An exposed strand edge poses a chemical problem: its backbone needs hydrogen-bond partners in exact register, while the neighbouring surface mixes greasy side chains with charged ones. Such is this site on a Bbp16 family capsid cement protein from uncultured Cloacibacillus sp.

Target sequence: MILDKELIFSEGQSLSAAGPSSNVVDQGAAGDAYVALWLVVNAADVSGTLGFDLETDSAEAFSSAETLMSVTAAARSADGTVFKGRVPRGAKKYLRVKYTGTLTAATVTAFLTKDVGI

Starting minibinder: SKYNNTLRFELLDGGVFVLTPNGPGYLYDAYIQMIDFLETILEQLEREVRERGSEEARRDIERVREMMEEVRRMMEEAKKEEEEEEEEEHHH

Structure prediction before any mutation:
Amino acid sequence: MILDKELIFSEGQSLSAAGPSSNVVDQGAAGDAYVALWLVVNAADVSGTLGFDLETDSAEAFSSAETLMSVTAAARSADGTVFKGRVPRGAKKYLRVKYTGTLTAATVTAFLTKDVGI
Amino acid sequence: SKYNNTLRFELLDGGVFVLTPNGPGYLYDAYIQMIDFLETILEQLEREVRERGSEEARRDIERVREMMEEVRRMMEEAKKEEEEEEEEEHHH
Repeated sequence: MILDKELIFSEGQSLSAAGPSSNVVDQGAAGDAYVALWLVVNAADVSGTLGFDLETDSAEAFSSAETLMSVTAAARSADGTVFKGRVPRGAKKYLRVKYTGTLTAATVTAFLTKDVGI
Repeated sequence: SKYNNTLRFELLDGGVFVLTPNGPGYLYDAYIQMIDFLETILEQLEREVRERGSEEARRDIERVREMMEEVRRMMEEAKKEEEEEEEEEHHH
């Protein structure tokens, strides 16, 4: 599997608490550029609970962020695939993943892909 | 208008998964996200059966598949409503 670096939110990012992905994805144009894209979120070595919000904004600072989806898991380890699915319509120029939950440790990898077969 | 339909799935072992879709006002997009989320849960459960022979996971697989069928029906209904709304706008 070859990942496009411009579509990577996190590549083995170590978390000690809830917080944003290390990278922001810039699609280069505003609007519905992500209609044909899939989001993949994977986690390993999770202590606590882990979820995420997929956020979008026209500004890279995410000062007026809108949430496109939220996923949570309660009373269960989130190790493995946390989510694999299509990005909804309405994405703006910038996207990021904001990790949520009671985690004290996690290693996360999150990215967009055109190929659902991964 | 914007739709925000929460999907909550409780496993037999007490684990809970929640998806909250938040899309551009088409109910169809919310159901697509629900299908994809249920597919993700299904992959996890299938791995548990394969690796550990879990009977609870086998039963949960059946429960996930039943919910996926229900969501698919709602998704097709939402798709028809979306198409009908577009036709009505063209007649105005």

All structures and binding outcomes here are computed, and none comes from an experiment. The binder's second strand pairs with the target's L68–A74 stretch, and its first helix lies across target residues T81–R89. Mutations are always in the binder, and each variant is built on and compared with the running best, initially the starting design.

What follows from Q33L+D36S? Helix residue Q33 rests on target M69 and P88. D36 contacts target W38 and G85, and holds R86 by a salt bridge and a hydrogen bond to its backbone.

Prediction: The variant is expected to be a weaker binder. L33 keeps the same neighbours, but S36 only meets target F83, so losing the grip on R86 is the likely cost.

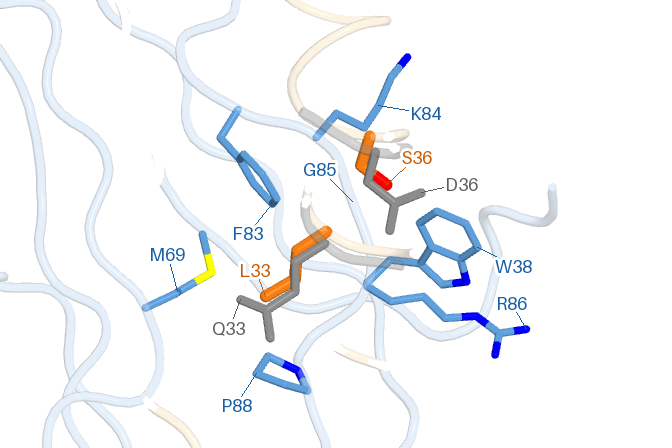
Q33L+D36S near target M69, F83, R86 and P88, with old side chains gray, new ones orange and target residues blue. The close-ups each come from a single predicted structure, whose polar contacts are dashed; only those that persist from model to model count as bonds in the text.

What about Q33I+D36S, which replaces the same residues facing target M69, P88 and R86?

Prediction: Binding is predicted to diminish sharply, with no reliable placement of the binder. Only isoleucine versus leucine separates this from the previous variant, so branching near the backbone may suit this helix position poorly.

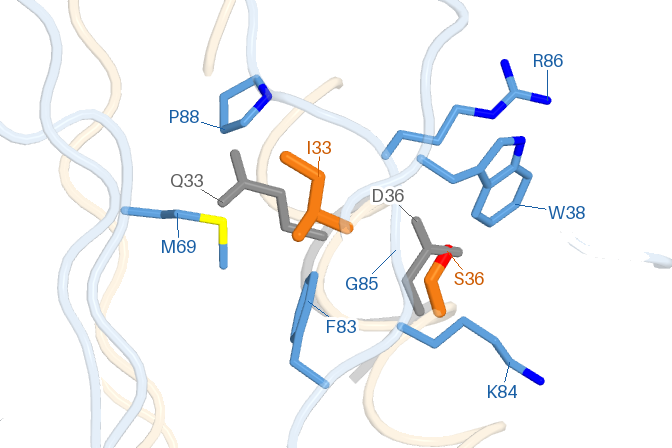
Q33I+D36S near target W38, M69, R86 and P88.

How does Q33Y+E43V fare? Q33 sits against target M69 and P88, while E43, farther along the helix, forms a salt bridge with target K84.

Prediction: The pair is predicted to be highly damaging, and the docking becomes uncertain. Tyrosine may crowd the interface, and valine cannot pair with lysine.

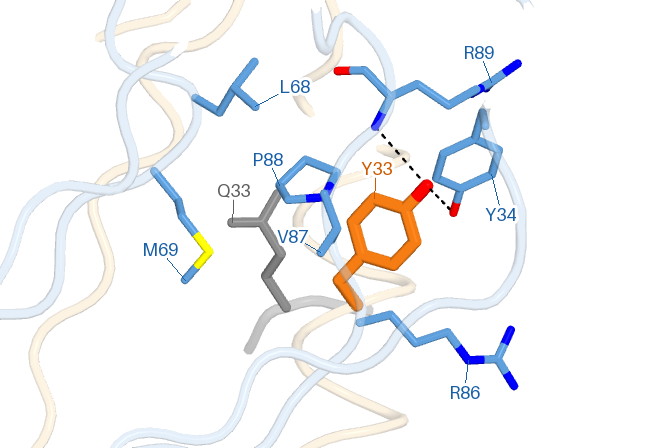
Q33Y near target M69, R86 and P88.

What does L19V+E82S do? Strand residue L19 grazes target S70 and V71; binder E82, in the second helix, has no lasting target contact.

Prediction: A much weaker binder is expected, with no dependable pose. The contacts do not explain this, though a shorter residue 19 might loosen the binder's own packing.

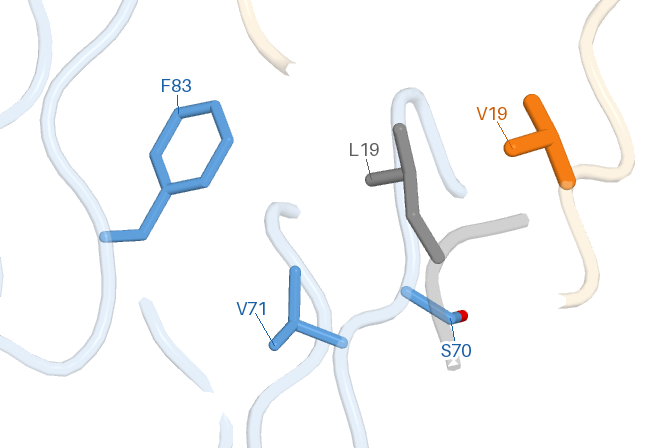
L19V overlaid on the earlier pose, near target S70, V71 and F83.

What happens with F17Q+V18T on the pairing strand? F17 lies against target A73 and R76, and V18 shares backbone hydrogen bonding with target T72.

Prediction: These mutations are predicted to boost binding, and both pass into the running best. Q17 stays against A73 and hydrogen-bonds to R76, while T18 adds a side-chain hydrogen bond to T72, although binder F37 eases away from target V71. Polar groups probably suit these polar partners, but neither mutation can be credited alone.

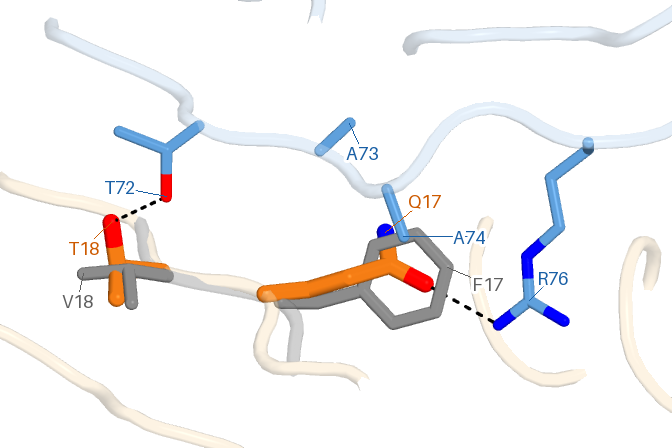
F17Q+V18T near target T72, A73, A74 and R76.

How does the loop after that strand respond to P24V+Y26D? P24 contacts target R89 and G90, and Y26 also leans on R89.

Prediction: The change is predicted to be strongly deleterious, leaving the binding mode unresolved. Proline's rigidity may help shape the loop, though Y26D could contribute too.

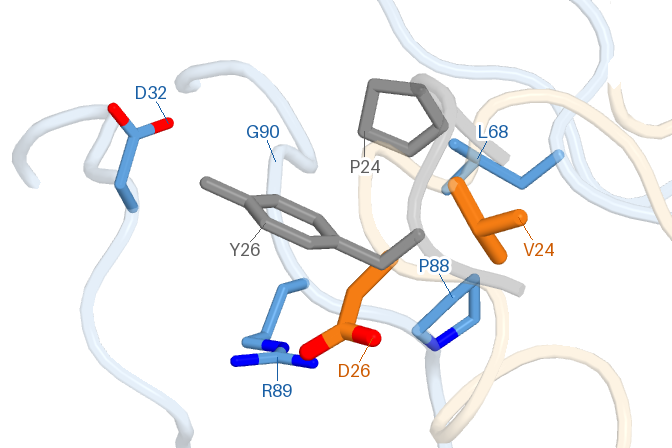
P24V+Y26D overlaid on the earlier pose, near target P88, R89 and G90.

What is the effect of T20S+I32L? Strand residue T20 pairs through its backbone with target S70, and helix residue I32 rests against target R86.

Prediction: This variant is expected to be a weaker binder. Both interactions persist, so the contacts offer no explanation; serine's lower preference for strands is one possibility.

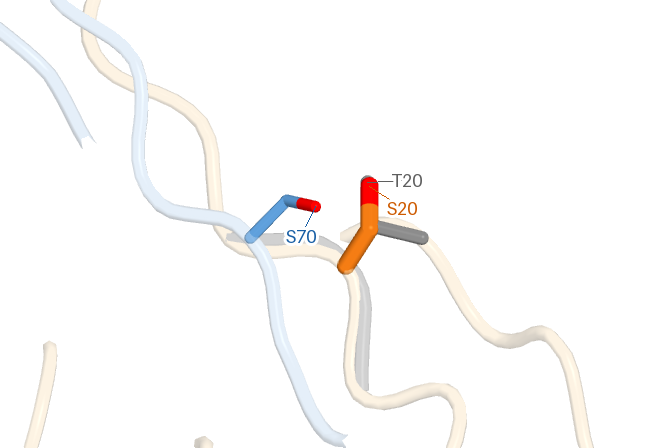
T20S beside target S70.

And T20W+F37N? T20 supplies that backbone pairing with target S70, while helix residue F37 lightly brushes target V71 and F83.

Prediction: Predicted binding diminishes greatly, and no trustworthy pose emerges. Asparagine would put a polar group beside a greasy patch, and tryptophan may be awkward on the strand.

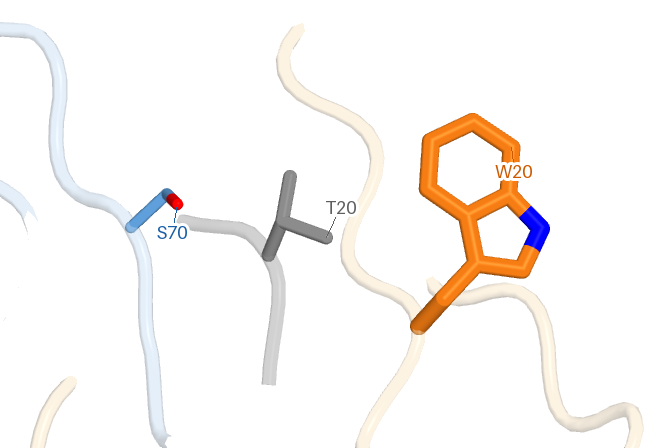
T20W overlaid on the earlier pose, beside target S70.

Where does L19A+F37M lead? L19 makes slight contact with target M69, S70 and V71, as F37 does with V71 and F83.

Prediction: The pair is predicted to be very damaging, with the binder's position uncertain. Despite their light contacts, the original side chains may fill hydrophobic space that supports both strand and helix.

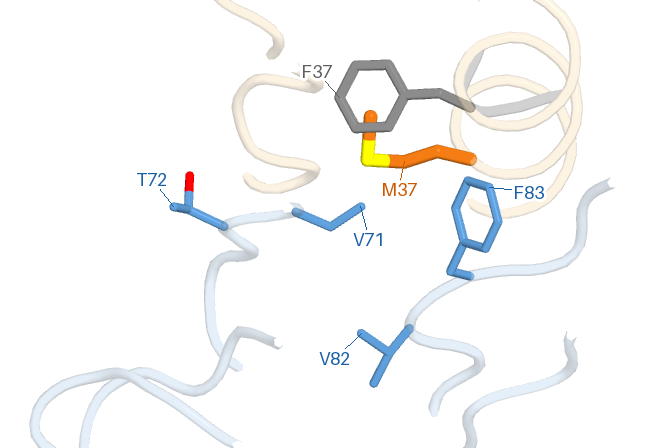
F37M overlaid on the earlier pose, near target V71 and F83.

What comes of T18V+Q33L? T18 hydrogen-bonds to target T72 through backbone and side chain, and Q33 touches target M69 and P88.

Prediction: A far weaker binder is expected, without a convincing pose. Both positions lose polar groups, which may matter, although the starting design docked with valine at 18.

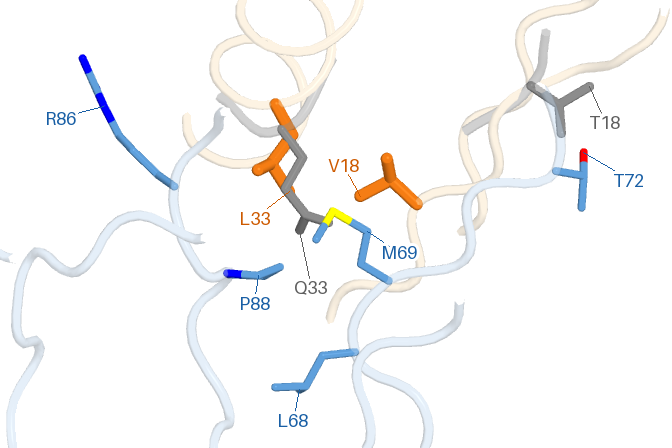
T18V+Q33L near target M69, T72 and P88.

How about T18V+Y26S, altering the partner of target T72 and the loop ring that lies against target R89?

Prediction: This too is predicted to be severely deleterious, and its placement is unreliable. The recurrence of T18V casts suspicion on losing the hydroxyl, but does not isolate it.

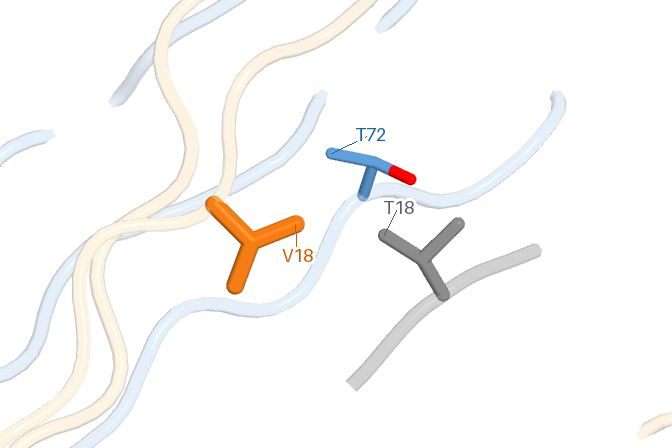
T18V overlaid on the earlier pose, beside target T72.

What does T18V+Q33T bring, again changing the residues that face target T72, M69 and P88?

Prediction: Binding is predicted to diminish steeply, and the pose shifts. V18 now meets target P88, while T33 touches M69 and hydrogen-bonds to the R86 backbone. The strand slips by three residues, so binder G15, Q17 and L19 pair with target T72, S70 and L68, and Q17 releases R76. The original register apparently fits better.

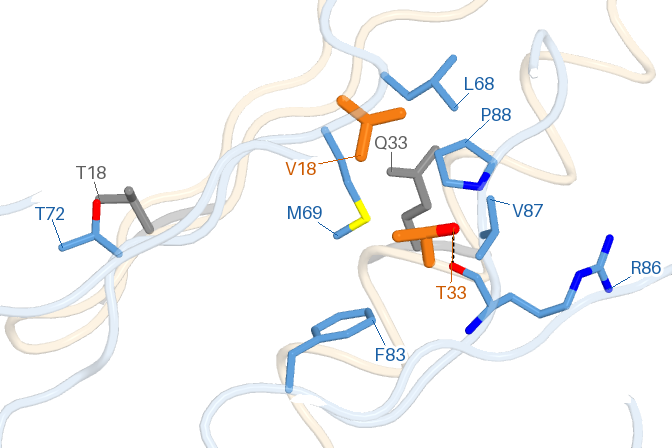
T18V+Q33T near target M69, T72, R86 and P88.

What results from L11A+D29T? L11, in the first strand, contacts target R76; helix residue D29 lies against target R89 and forms a salt bridge with it.

Prediction: The variant is expected to be a much weaker binder, with no settled docking. Loss of the charge pair is a plausible cause, as is the space left by shortening leucine.

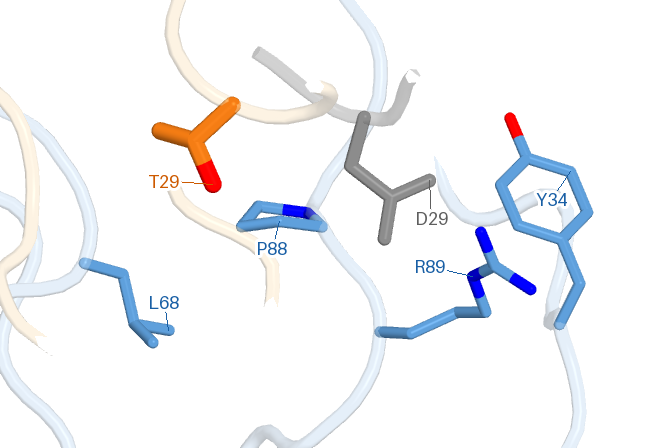
D29T overlaid on the earlier pose, near target P88 and R89.

How does the helix take Q33D+F37V? Q33 lies on target M69 and P88, and F37 skims target V71 and F83.

Prediction: The combination is predicted to be heavily damaging, and the pose is doubtful. Both replacements are shorter and less favourable in helices, and aspartate brings charge to nonpolar neighbours.

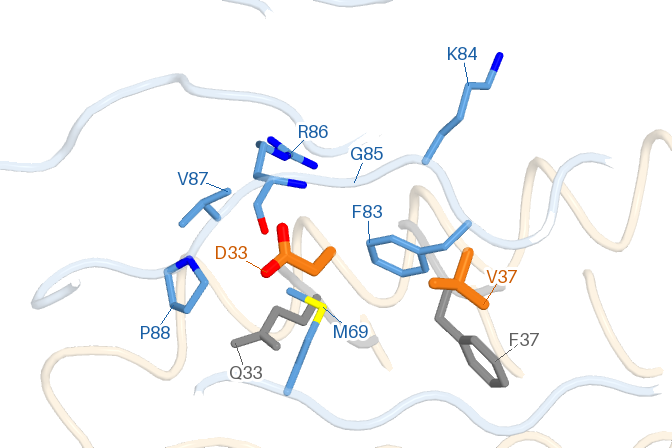
Q33D+F37V near target M69, F83 and P88.

What happens with P21L+Y26D? P21, late in the pairing strand, just reaches target L68, and Y26 leans on target R89.

Prediction: The pair is predicted to be advantageous and joins the running best. L21 lightly touches target L68, M69 and P88, while D26 has no persistent target contact. Binder Q33 gains a hydrogen bond to the R86 backbone and F37 settles against V71, though T18 loses its side-chain bond to T72. Replacing proline may relax the strand and help seat the helix. Y26D can evidently be accommodated, which points toward P24V in the earlier loop variant, unless P21L compensates here.

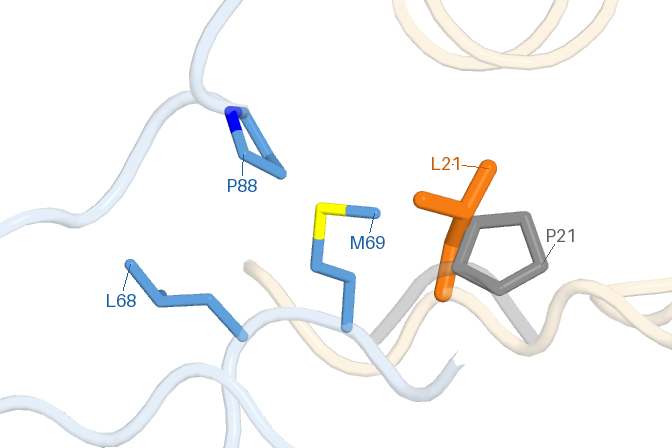
P21L near target L68, M69 and P88.

What is the effect of E43D+R47Y in the helix? E43 now only grazes target T81 and K84, while R47 lies against target D79, forming a salt bridge and a hydrogen bond to its backbone.

Prediction: The change is predicted to be neutral, so the running best stays. D43 brushes K84, Y47 makes no lasting target contact, and T18 regains its side-chain bond to T72. The D79 interaction may be dispensable, or its loss offset.

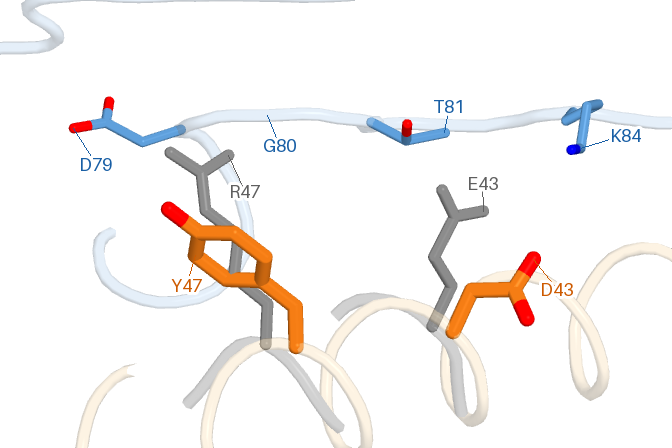
E43D+R47Y near target D79, T81 and K84.

The best design overall carries F17Q+V18T+P21L+Y26D. It is expected to be a much stronger binder than the start, and its interface is modelled with confidence.

Final sequence: SKYNNTLRFELLDGGVQTLTLNGPGDLYDAYIQMIDFLETILEQLEREVRERGSEEARRDIERVREMMEEVRRMMEEAKKEEEEEEEEEHHH

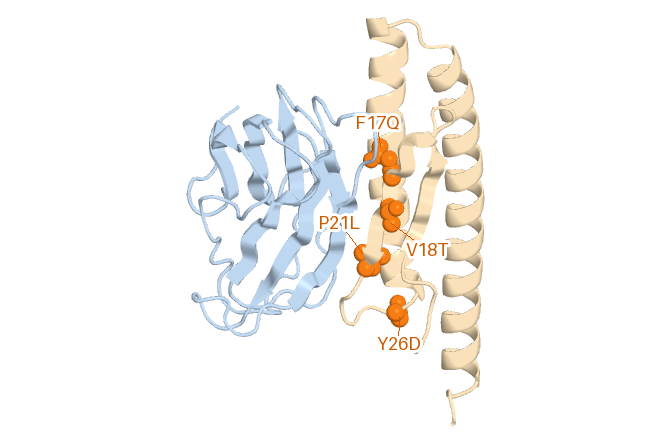
The whole final complex, with the target pale blue, the binder pale orange and side chains that differ from the start as orange spheres.

The predictions favor a binder strand held in register, with V16, T18, T20 and N22/G23 bonding to the backbone of target A74, T72, S70 and L68. They favor polar Q17 with T18, and L21 with D26, each supported only as a pair. On the helix, they favor acidic D29 and D36 opposite target R89 and R86, glutamine at 33 reaching the R86 backbone, and aromatic F37 against V71 and F83. Binder T40 and Q44 add hydrogen bonds to the backbone of target K84 and T81, while positions 43 and 47 appear more forgiving.

Because mutations came in pairs, the cautions are tentative: avoid shrinking binder L19, replacing P24, Q33 or F37, returning to valine at 18 alongside Q17, or removing the acids that meet the target's arginines.